# Side-chain replacements in a minibinder against a DUF503 protein

The target is a DUF503 domain-containing protein from a Chloroflexota bacterium.

Target sequence: MVVGTCELIFQLPENHSLKGKRQVSRSIVQQIRNRFNVSVAEVAALDRWQILSIGVTCATNDSRHANEVMSKVVDFAEDHNGGAVLHQHHIEILST

Starting binder sequence: SRREREIVLGPTRELARARRESSDPKIREGAAFVERLLEALERGEPLDPVLILALQIAMQIALEAMEDNEELERAYRELERRAERLRRRRRRAQ

Computed backbone of the complex, before any changes:
């Protein structure tokens, strides 16, 4: 089994509430879920209203495919973020 | 450590077993994925951050679909706490 993960770290410089952050998070999560065959959830920084961390994972039998999927997720998130700024991303692929 | 592994692995394994009994094929598939992640974690030392993140994501999704299971919610919260500690240690080591 090959496990891919991607952590997407967004900044929300004009957001001033946890309610506003949750709206952006739900939008990004749902758009990624709709476009890709991956599992997606908000995973960290729950007490920060200007930082949003979204985790993405997939399982496959091909490391090249896992990396390709995660790279496409990053490209998509850069274009479909509802006003959030994708600040960092971290892709890891593990063969188990 | 072995204790950290049991804190994460025990409750998560119970959640996966319970969800393997679901009538929903997608839930059964997700539970099977969780069980494979657990098997991989049991082989590794230290707990692999990739597997921990994958597990946290899968469990968060499972809890979004659930209602009123306090034991499993407790297990998820413990997993979330462990995952956050591992992320903080990794950031400091860099």
């Amino acid at each position: 089994m090959v496990v891919g993960t991607c952590e997407l770290i967004f900044q929300l410089p004009e957001n001033h509430s946890l309610k506003g952050k949750r709206q952006v998070s739900r939008s990004i999560v749902q758009q990624i879920r709709n476009r890709f065959n991956v599992s997606v959830a908000e995973v960290a920084a729950l007490d920060r209203w200007q930082i949003l961390s979204i985790g993405v994972t997939c399982a496959t039998n091909d490391s090249r495919h896992a990396n390709e999927v995660m790279s496409k997720v990053v490209d998509f998130a850069e274009d479909h973020n509802g006003g959030a700024v994708l600040h960092q991303h971290h892709i890891e692929i593990l063969s188990t | 450590s072995r204790r950290e592994r049991e804190i994460v692995l025990g409750p998560t394994r119970e959640l996966a077993r319970a969800r393997r009994e679901s009538s929903d094929p997608k839930i059964r598939e997700g539970a099977a994925f969780v069980e494979r992640l657990l098997e991989a974690l049991e082989r590794g030392e230290p707990l692999d951050p990739v597997l921990i993140l994958a597990l946290q994501i899968a469990m968060q999704i499972a809890l979004e679909a659930m209602e009123d299971n306090e034991e499993l919610e407790r297990a998820y919260r413990e997993l979330e706490r462990r995952a956050e500690r591992l992320r903080r240690r990794r950031r400091r080591a860099q």

All structures and outcomes here are computed, with each effect drawn from a comparison of predicted interfaces rather than from measurement.

## Trial 1: Ile57 to Phe

Binder Ile57, in helix 3, rests on the target's strand residues Ser39, Val40, Gly55, Val56 and Thr57. Next to the starting design, our first incumbent, the Phe variant is predicted to bind far worse. It has no reliable docked position, perhaps because a rigid ring cannot fit where the branched chain sits. Ile57 stays.

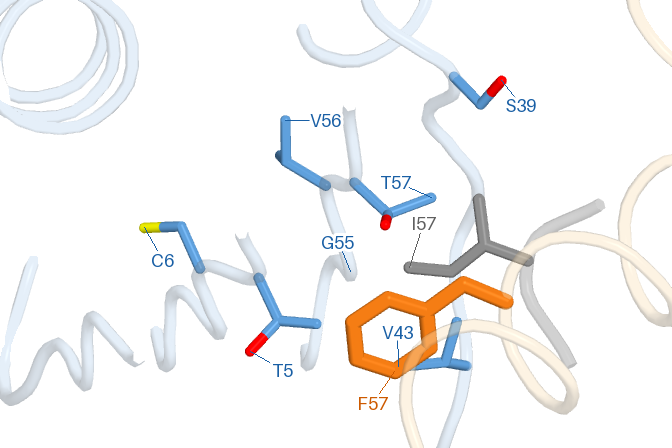
Ile57 to Phe near target Ser39, Gly55, Val56 and Thr57, with the old side chain gray, the new one orange and target residues blue. Here and below, any dashes link polar atoms that lie close in one sampled model; some don't hold up in repeat predictions, and the text doesn't count them.

## Trial 2: Asp48 to Ile and Ala54 to Pro

Binder Asp48, in a loop, touches target Leu94, and Ala54, in helix 3, touches target Thr57. Following these replacements, the binder is expected to bind far more weakly, and its placement becomes uncertain. Proline lacks the backbone NH that a helix needs, making it a suspect, though Ile48 may also contribute. Neither is kept.

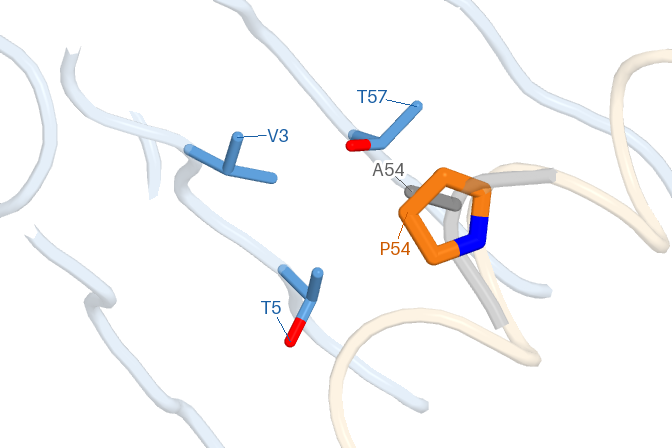
Ala54 to Pro, with target Val3, Thr5 and Thr57.

## Trial 3: Leu37 to Arg

Binder Leu37, in helix 2, lies against target Val3. The replacement seems to hurt predicted binding severely, and no dependable complex emerges. Arginine probably puts a charge where the valine calls for a nonpolar partner. Leu37 stays.

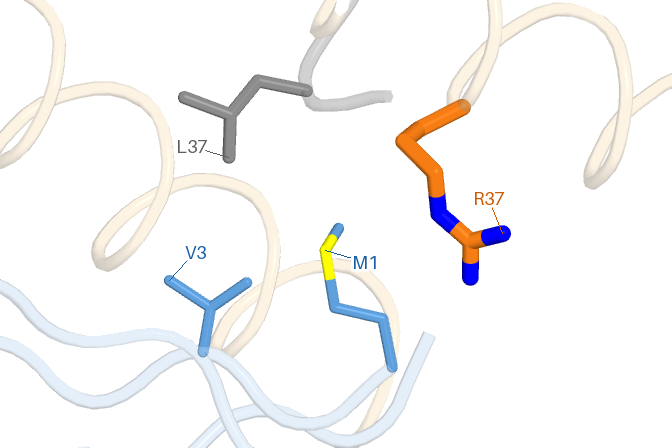
Leu37 to Arg, laid onto the earlier design's pose, with target Met1 and Val3.

## Trial 4: Arg36 to Val and Gln56 to Trp

Binder Arg36, in helix 2, leans on target Met1. Binder Gln56, in helix 3, touches target Val43 and hydrogen-bonds to its backbone. In the presence of both replacements, modelled binding appears greatly diminished, with no trustworthy pose. Valine has less reach and tryptophan much more bulk, and either could be responsible. Both are dropped.

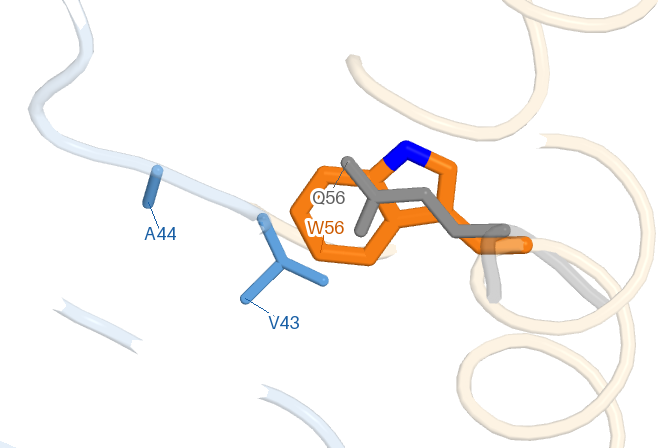
Gln56 to Trp, with target Val43 and Ala44.

## Trial 5: Ala54 to Asn

The methyl group of binder Ala54 meets target Thr57. Next to the incumbent, the Asn variant is predicted to bind far worse, and it cannot be docked with confidence. This replacement acts alone, so position 54 itself is sensitive, probably having little room for a larger, polar group. Ala54 stays.

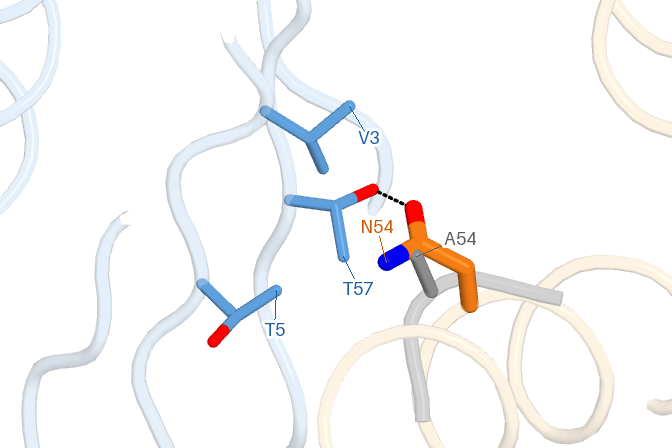
Ala54 to Asn, with target Val3, Thr5 and Thr57.

## Trial 6: Arg43 to Tyr

Binder Arg43, in helix 2, only grazes target Thr96. Following the replacement, the binder is expected to bind about as strongly as before. The tyrosine makes no lasting contact, which suggests that this position lies at the margin of the interface. The incumbent stands.

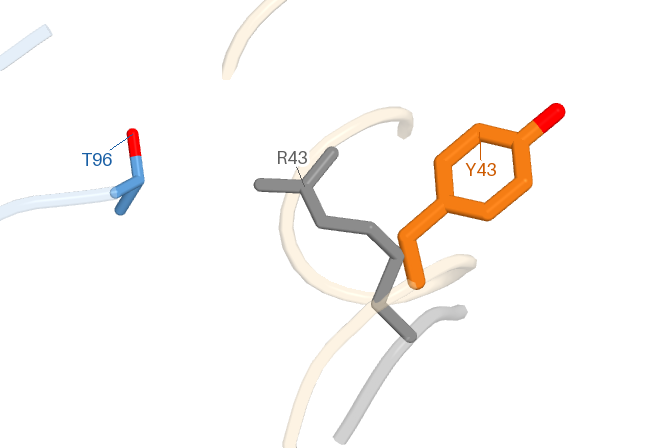
Arg43 to Tyr, with target Thr96.

## Trial 7: Arg36 to Leu and Ile57 to Leu

Binder Arg36 touches target Met1, while Ile57 covers the target's strands around Val40 and Val56. The pair seems to hurt predicted binding badly, leaving the pose unresolved. Leucine is isoleucine's size but branches farther from the backbone, so position 57 may demand a particular shape, although Leu36 could share the blame. Neither is kept.

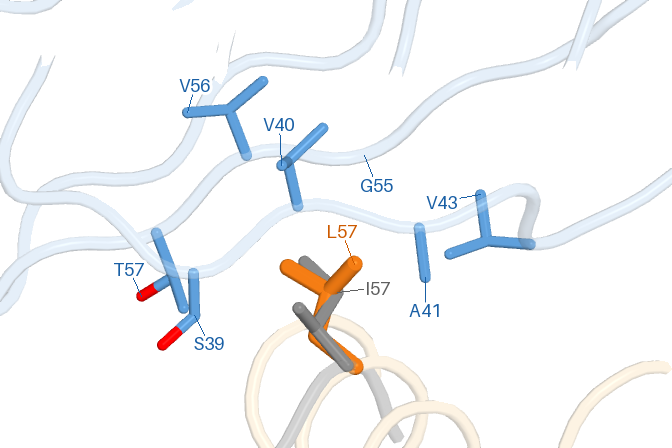
Ile57 to Leu, with target Ser39, Val40, Gly55, Val56 and Thr57.

## Trial 8: Gln56 to Phe and Glu64 to Leu

Binder Gln56 hydrogen-bonds to the backbone of target Val43, while Glu64, farther along helix 3, has no regular partner. With both replacements present, modelled binding appears sharply diminished, and no convincing pose forms. Two aromatics have now fared poorly at 56, hinting at crowding, but neither was tested alone. The incumbent stands.

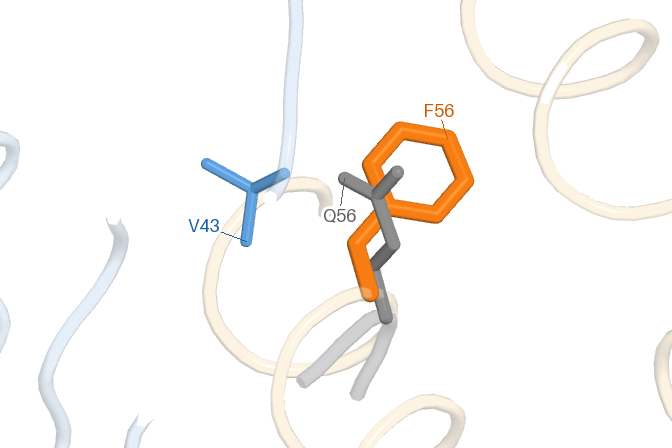
Gln56 to Phe, with target Val43.

## Trial 9: Leu53 to Phe

Binder Leu53, in helix 3, just brushes target Thr5 and Glu7. Next to the incumbent, the Phe variant is predicted to bind better.

The ring lies against target Thr5, Glu7, Val43 and Gly55. Glycine has no side chain, so the ring probably fills a hollow that leucine left open. Binder Glu80 gains a hydrogen bond to the backbone of target Ala44, and binder Arg90 trades its salt bridge with target Glu7 for contact with target Glu92. Binder Gln56 loses its hydrogen bond, which is thus apparently dispensable. Phe53 is carried forward.

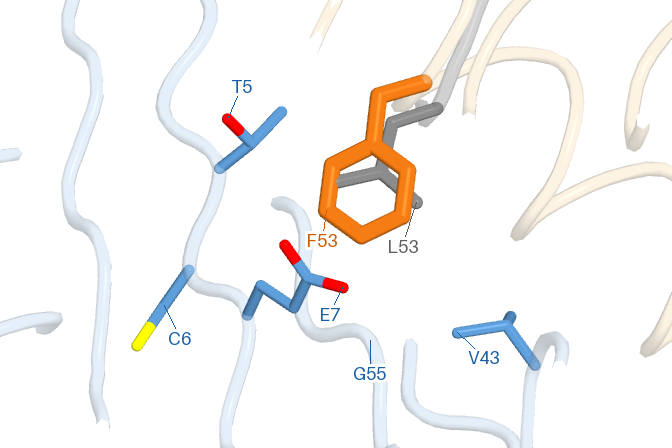
Leu53 to Phe, with target Thr5, Glu7, Val43 and Gly55.

## Trial 10: Glu45 to Gln and Gln60 to Lys

Binder Glu45 sits in a loop without steady target contact, and Gln60, in helix 3, touches target Ala41. Following these replacements, the binder is expected to bind more strongly. Lys60 keeps the Ala41 contact and donates a hydrogen bond to the backbone of target Glu42, while Gln45 remains unengaged. That bond is the likelier cause, though the replacements are not separated. Both enter the incumbent.

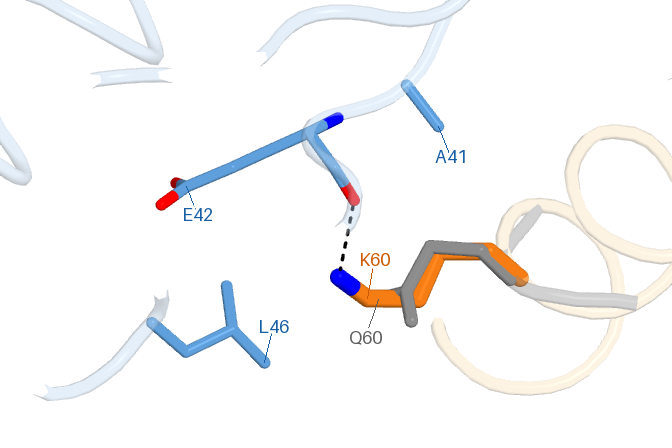
Gln60 to Lys, with target Ala41, Glu42 and Leu46.

## Trial 11: Phe53 to Arg and Lys60 to Gln

Binder Phe53 covers target Thr5, Glu7, Val43 and Gly55, and Lys60 bonds to the backbone of target Glu42. The pair seems to hurt predicted binding greatly. Arg53 forms a salt bridge with target Glu7, but the ring's packing disappears, as does binder Arg87's bridge to that same glutamate. Gln60 retains only target Ala41. One relocated ion pair apparently cannot repay these losses, and both replacements are dropped.

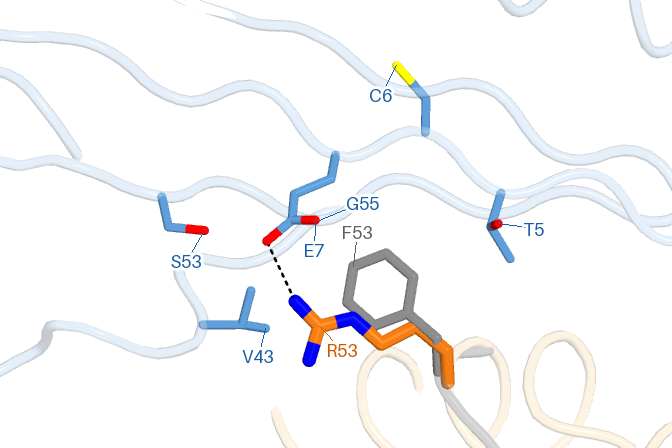
Phe53 to Arg, with target Thr5, Glu7, Val43 and Gly55.

## Trial 12: Ala54 to Tyr and Tyr76 to Thr

Binder Ala54 meets target Thr57, and Tyr76, in helix 4, lightly touches target Glu42 and Val43. In the presence of these replacements, modelled binding appears much diminished, with no credible docking. A tyrosine ring would plausibly overfill position 54, in line with the asparagine result, while Thr76's share is unknown. Neither is kept.

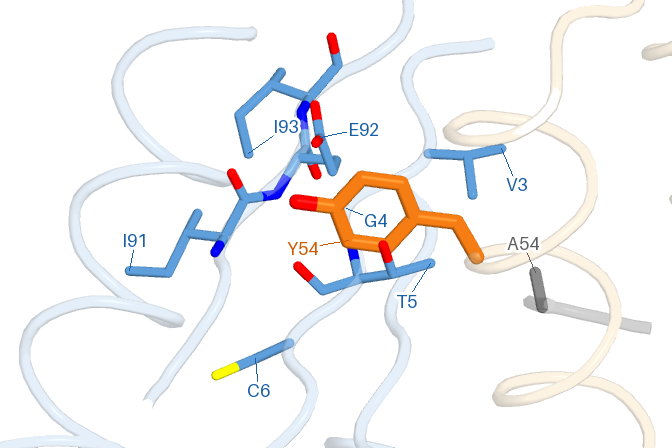
Ala54 to Tyr, laid onto the earlier design's pose, with target Val3, Thr5 and Glu92.

## Trial 13: Arg43 to His and Val50 to Ser

Binder Arg43 skims target Thr96, and Val50, in helix 3, rests on target Glu92 and Leu94. Next to the incumbent, this variant is predicted to bind far worse.

Ser50 still touches target Leu94 and hydrogen-bonds to target Glu92, but binder Asp48 now lies near that like-charged glutamate. Binder Phe53 also loses target Thr5, Glu7 and Val43. Since His43 makes no steady contact and tyrosine was tolerated there, the smaller, polar serine probably unseats the helix. Both are dropped.

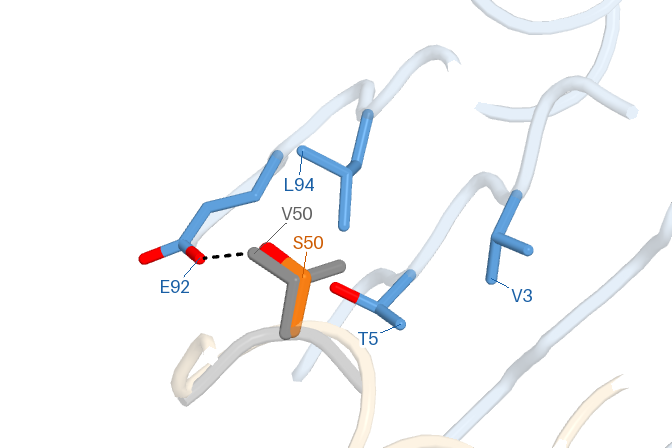
Val50 to Ser, with target Val3, Thr5, Glu92 and Leu94.

## Trial 14: Ala16 to Lys and Leu51 to Ile

Binder Ala16, in helix 1, has no target partner, while Leu51, in helix 3, spans target Val3, Leu94 and Thr96. Following these replacements, the binder is expected to bind more weakly. Ile51 keeps the first two contacts but misses Thr96, and Lys16 stays out of contact. The altered branching at 51 is the likelier cause. The incumbent stands.

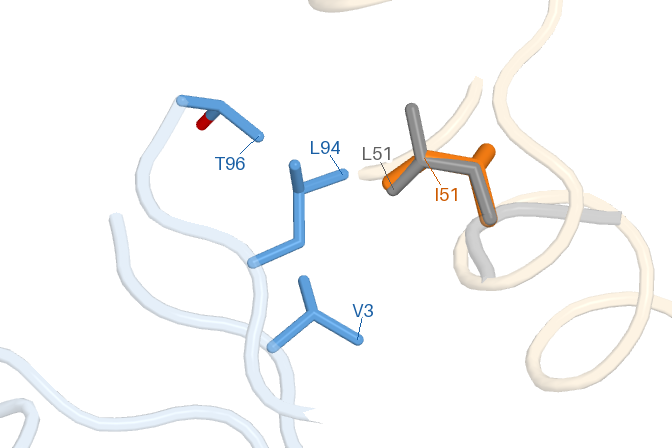
Leu51 to Ile, with target Val3, Leu94 and Thr96.

## Trial 15: Lys60 to Gly and Glu64 to Arg

Binder Lys60 engages target Ala41 and Glu42, while Glu64 now faintly touches target Arg33 and Ala41. The pair seems to hurt predicted binding. Gly60 gives up both contacts, and Arg64 brings a positive charge close to target Arg33. Lost anchoring, repulsion and glycine's poor helix propensity may all contribute. Neither is kept.

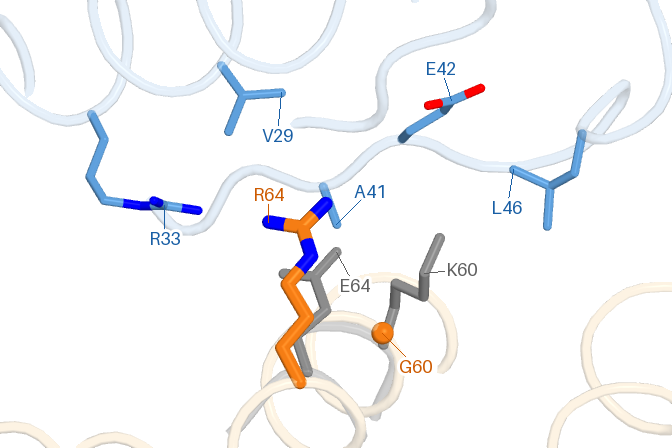
Lys60 to Gly and Glu64 to Arg, with target Arg33, Ala41 and Glu42.

## Trial 16: Arg36 to Ala

Binder Arg36 lies along target Met1. With alanine present, modelled binding appears diminished. Ala36 still touches Met1, but binder Leu37 and Leu51 lose target Val3, which binder Val50 picks up, and binder Ala40 loses target Thr96. The long arginine may help seat helix 2, a reading that also fits the earlier valine and leucine variants. Arg36 stays.

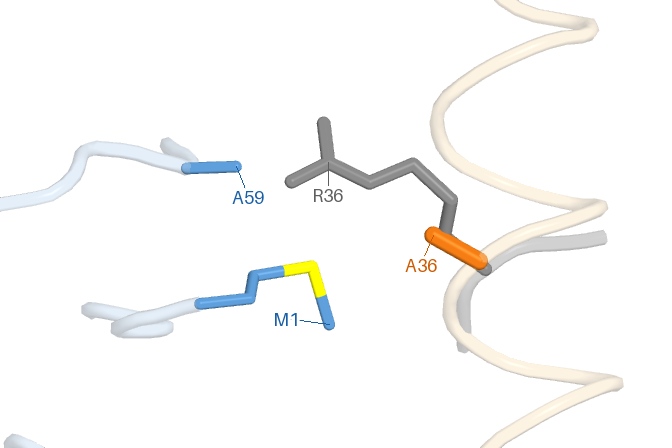
Arg36 to Ala, with target Met1 and Ala59.

## Trial 17: Ala18 to Val and Lys60 to Gln

Binder Ala18, in helix 1, makes no steady target contact, and Lys60 bonds to the backbone of target Glu42. Next to the incumbent, this variant is predicted to bind far worse.

Gln60 keeps target Ala41 but loses the bond. Val18 stays unengaged, yet binder Leu37 slips off target Val3, and binder Ala40 and Leu51 off target Thr96. The result supports lysine at 60, but the glycine variant suffered less, so the missing bond alone does not explain the size of the drop. Both are discarded.

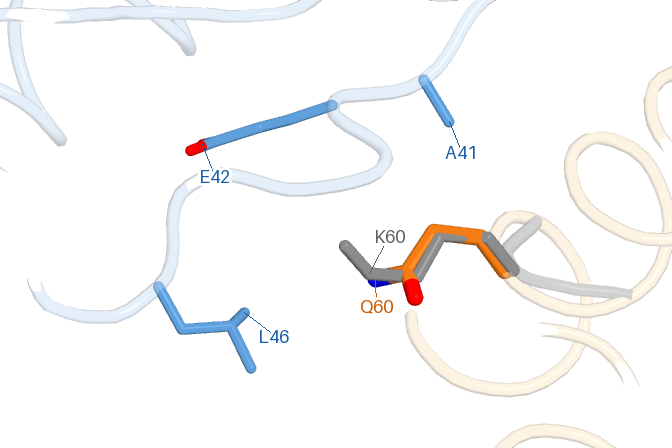
Lys60 to Gln, with target Ala41, Glu42 and Leu46.

## Trial 18: Ile61 to Gln and Glu64 to Asp

Binder Ile61, in helix 3, touches target Ser39 and Val40, and Glu64 grazes target Arg33 and Ala41. Following these replacements, the binder is expected to bind more strongly.

Gln61 lies against target Arg33 and Ser39, hydrogen-bonding to Arg33 and to the Val40 backbone. Asp64 only brushes target Ala41, and binder Gln56 regains its bond to target Val43. An amide can both donate and accept hydrogen bonds, so it probably suits this polar patch better than isoleucine, though Asp64 may contribute. Both are carried forward.

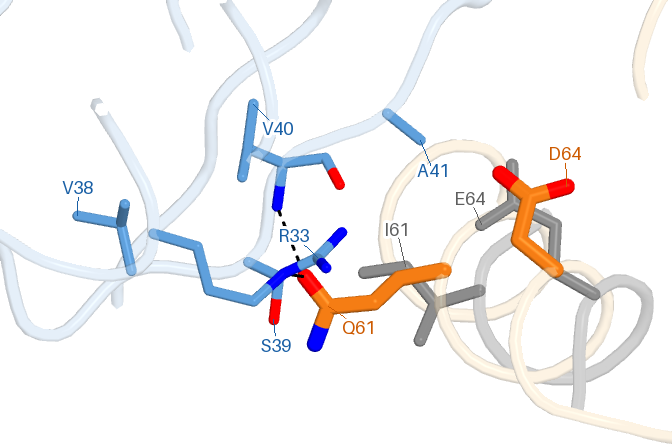
Ile61 to Gln and Glu64 to Asp, with target Arg33, Ser39, Val40 and Ala41.

## The overall best design and what the target wants

The design from trial 18 is the best overall, with a confidently modelled interface and far stronger predicted binding than the start. It carries Glu45 to Gln, Leu53 to Phe, Gln60 to Lys, Ile61 to Gln and Glu64 to Asp.

Final binder sequence: SRREREIVLGPTRELARARRESSDPKIREGAAFVERLLEALERGQPLDPVLIFALQIAMKQALDAMEDNEELERAYRELERRAERLRRRRRRAQ

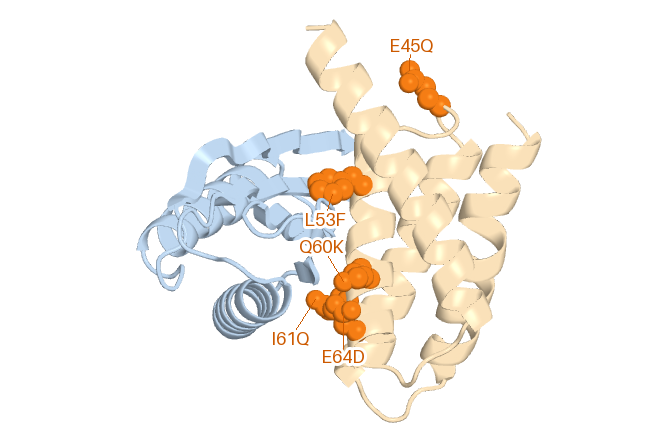
The final complex, with the target pale blue, the binder pale orange and side chains that differ from the start as orange spheres.

The predictions favor a closely fitted nonpolar center on the target's strands. Binder helix 3 supplies Val50 against target Glu92 and Leu94, Leu51 against target Val3 and Leu94, an aromatic Phe53 over target Thr5, Glu7 and Val43, a small Ala54 against target Thr57, and a branched Ile57 over target Val40 and Val56. Helix 2 adds Phe33 and the long Arg36 at target Met1, and Leu37 at target Val3.

Around this center, they favor polar side chains that reach definite partners: binder Gln56, Lys60 and Gln61 bond to the backbone of target Val43, Glu42 and Val40, with Gln61 also engaging target Arg33. Binder Arg87 and Arg91 pair with target Glu7, and Arg90 with target Glu92, though none of these arginines was varied.

The predictions disfavor enlarging binder position 54 or 57, putting a charge at 37 and shortening 36. With less certainty, because the replacements came in pairs, they argue against aromatics at 56, a different branch at 51, losing lysine at 60, a positive charge beside target Arg33, and trading the packing at 50 or 53 for a single polar bond.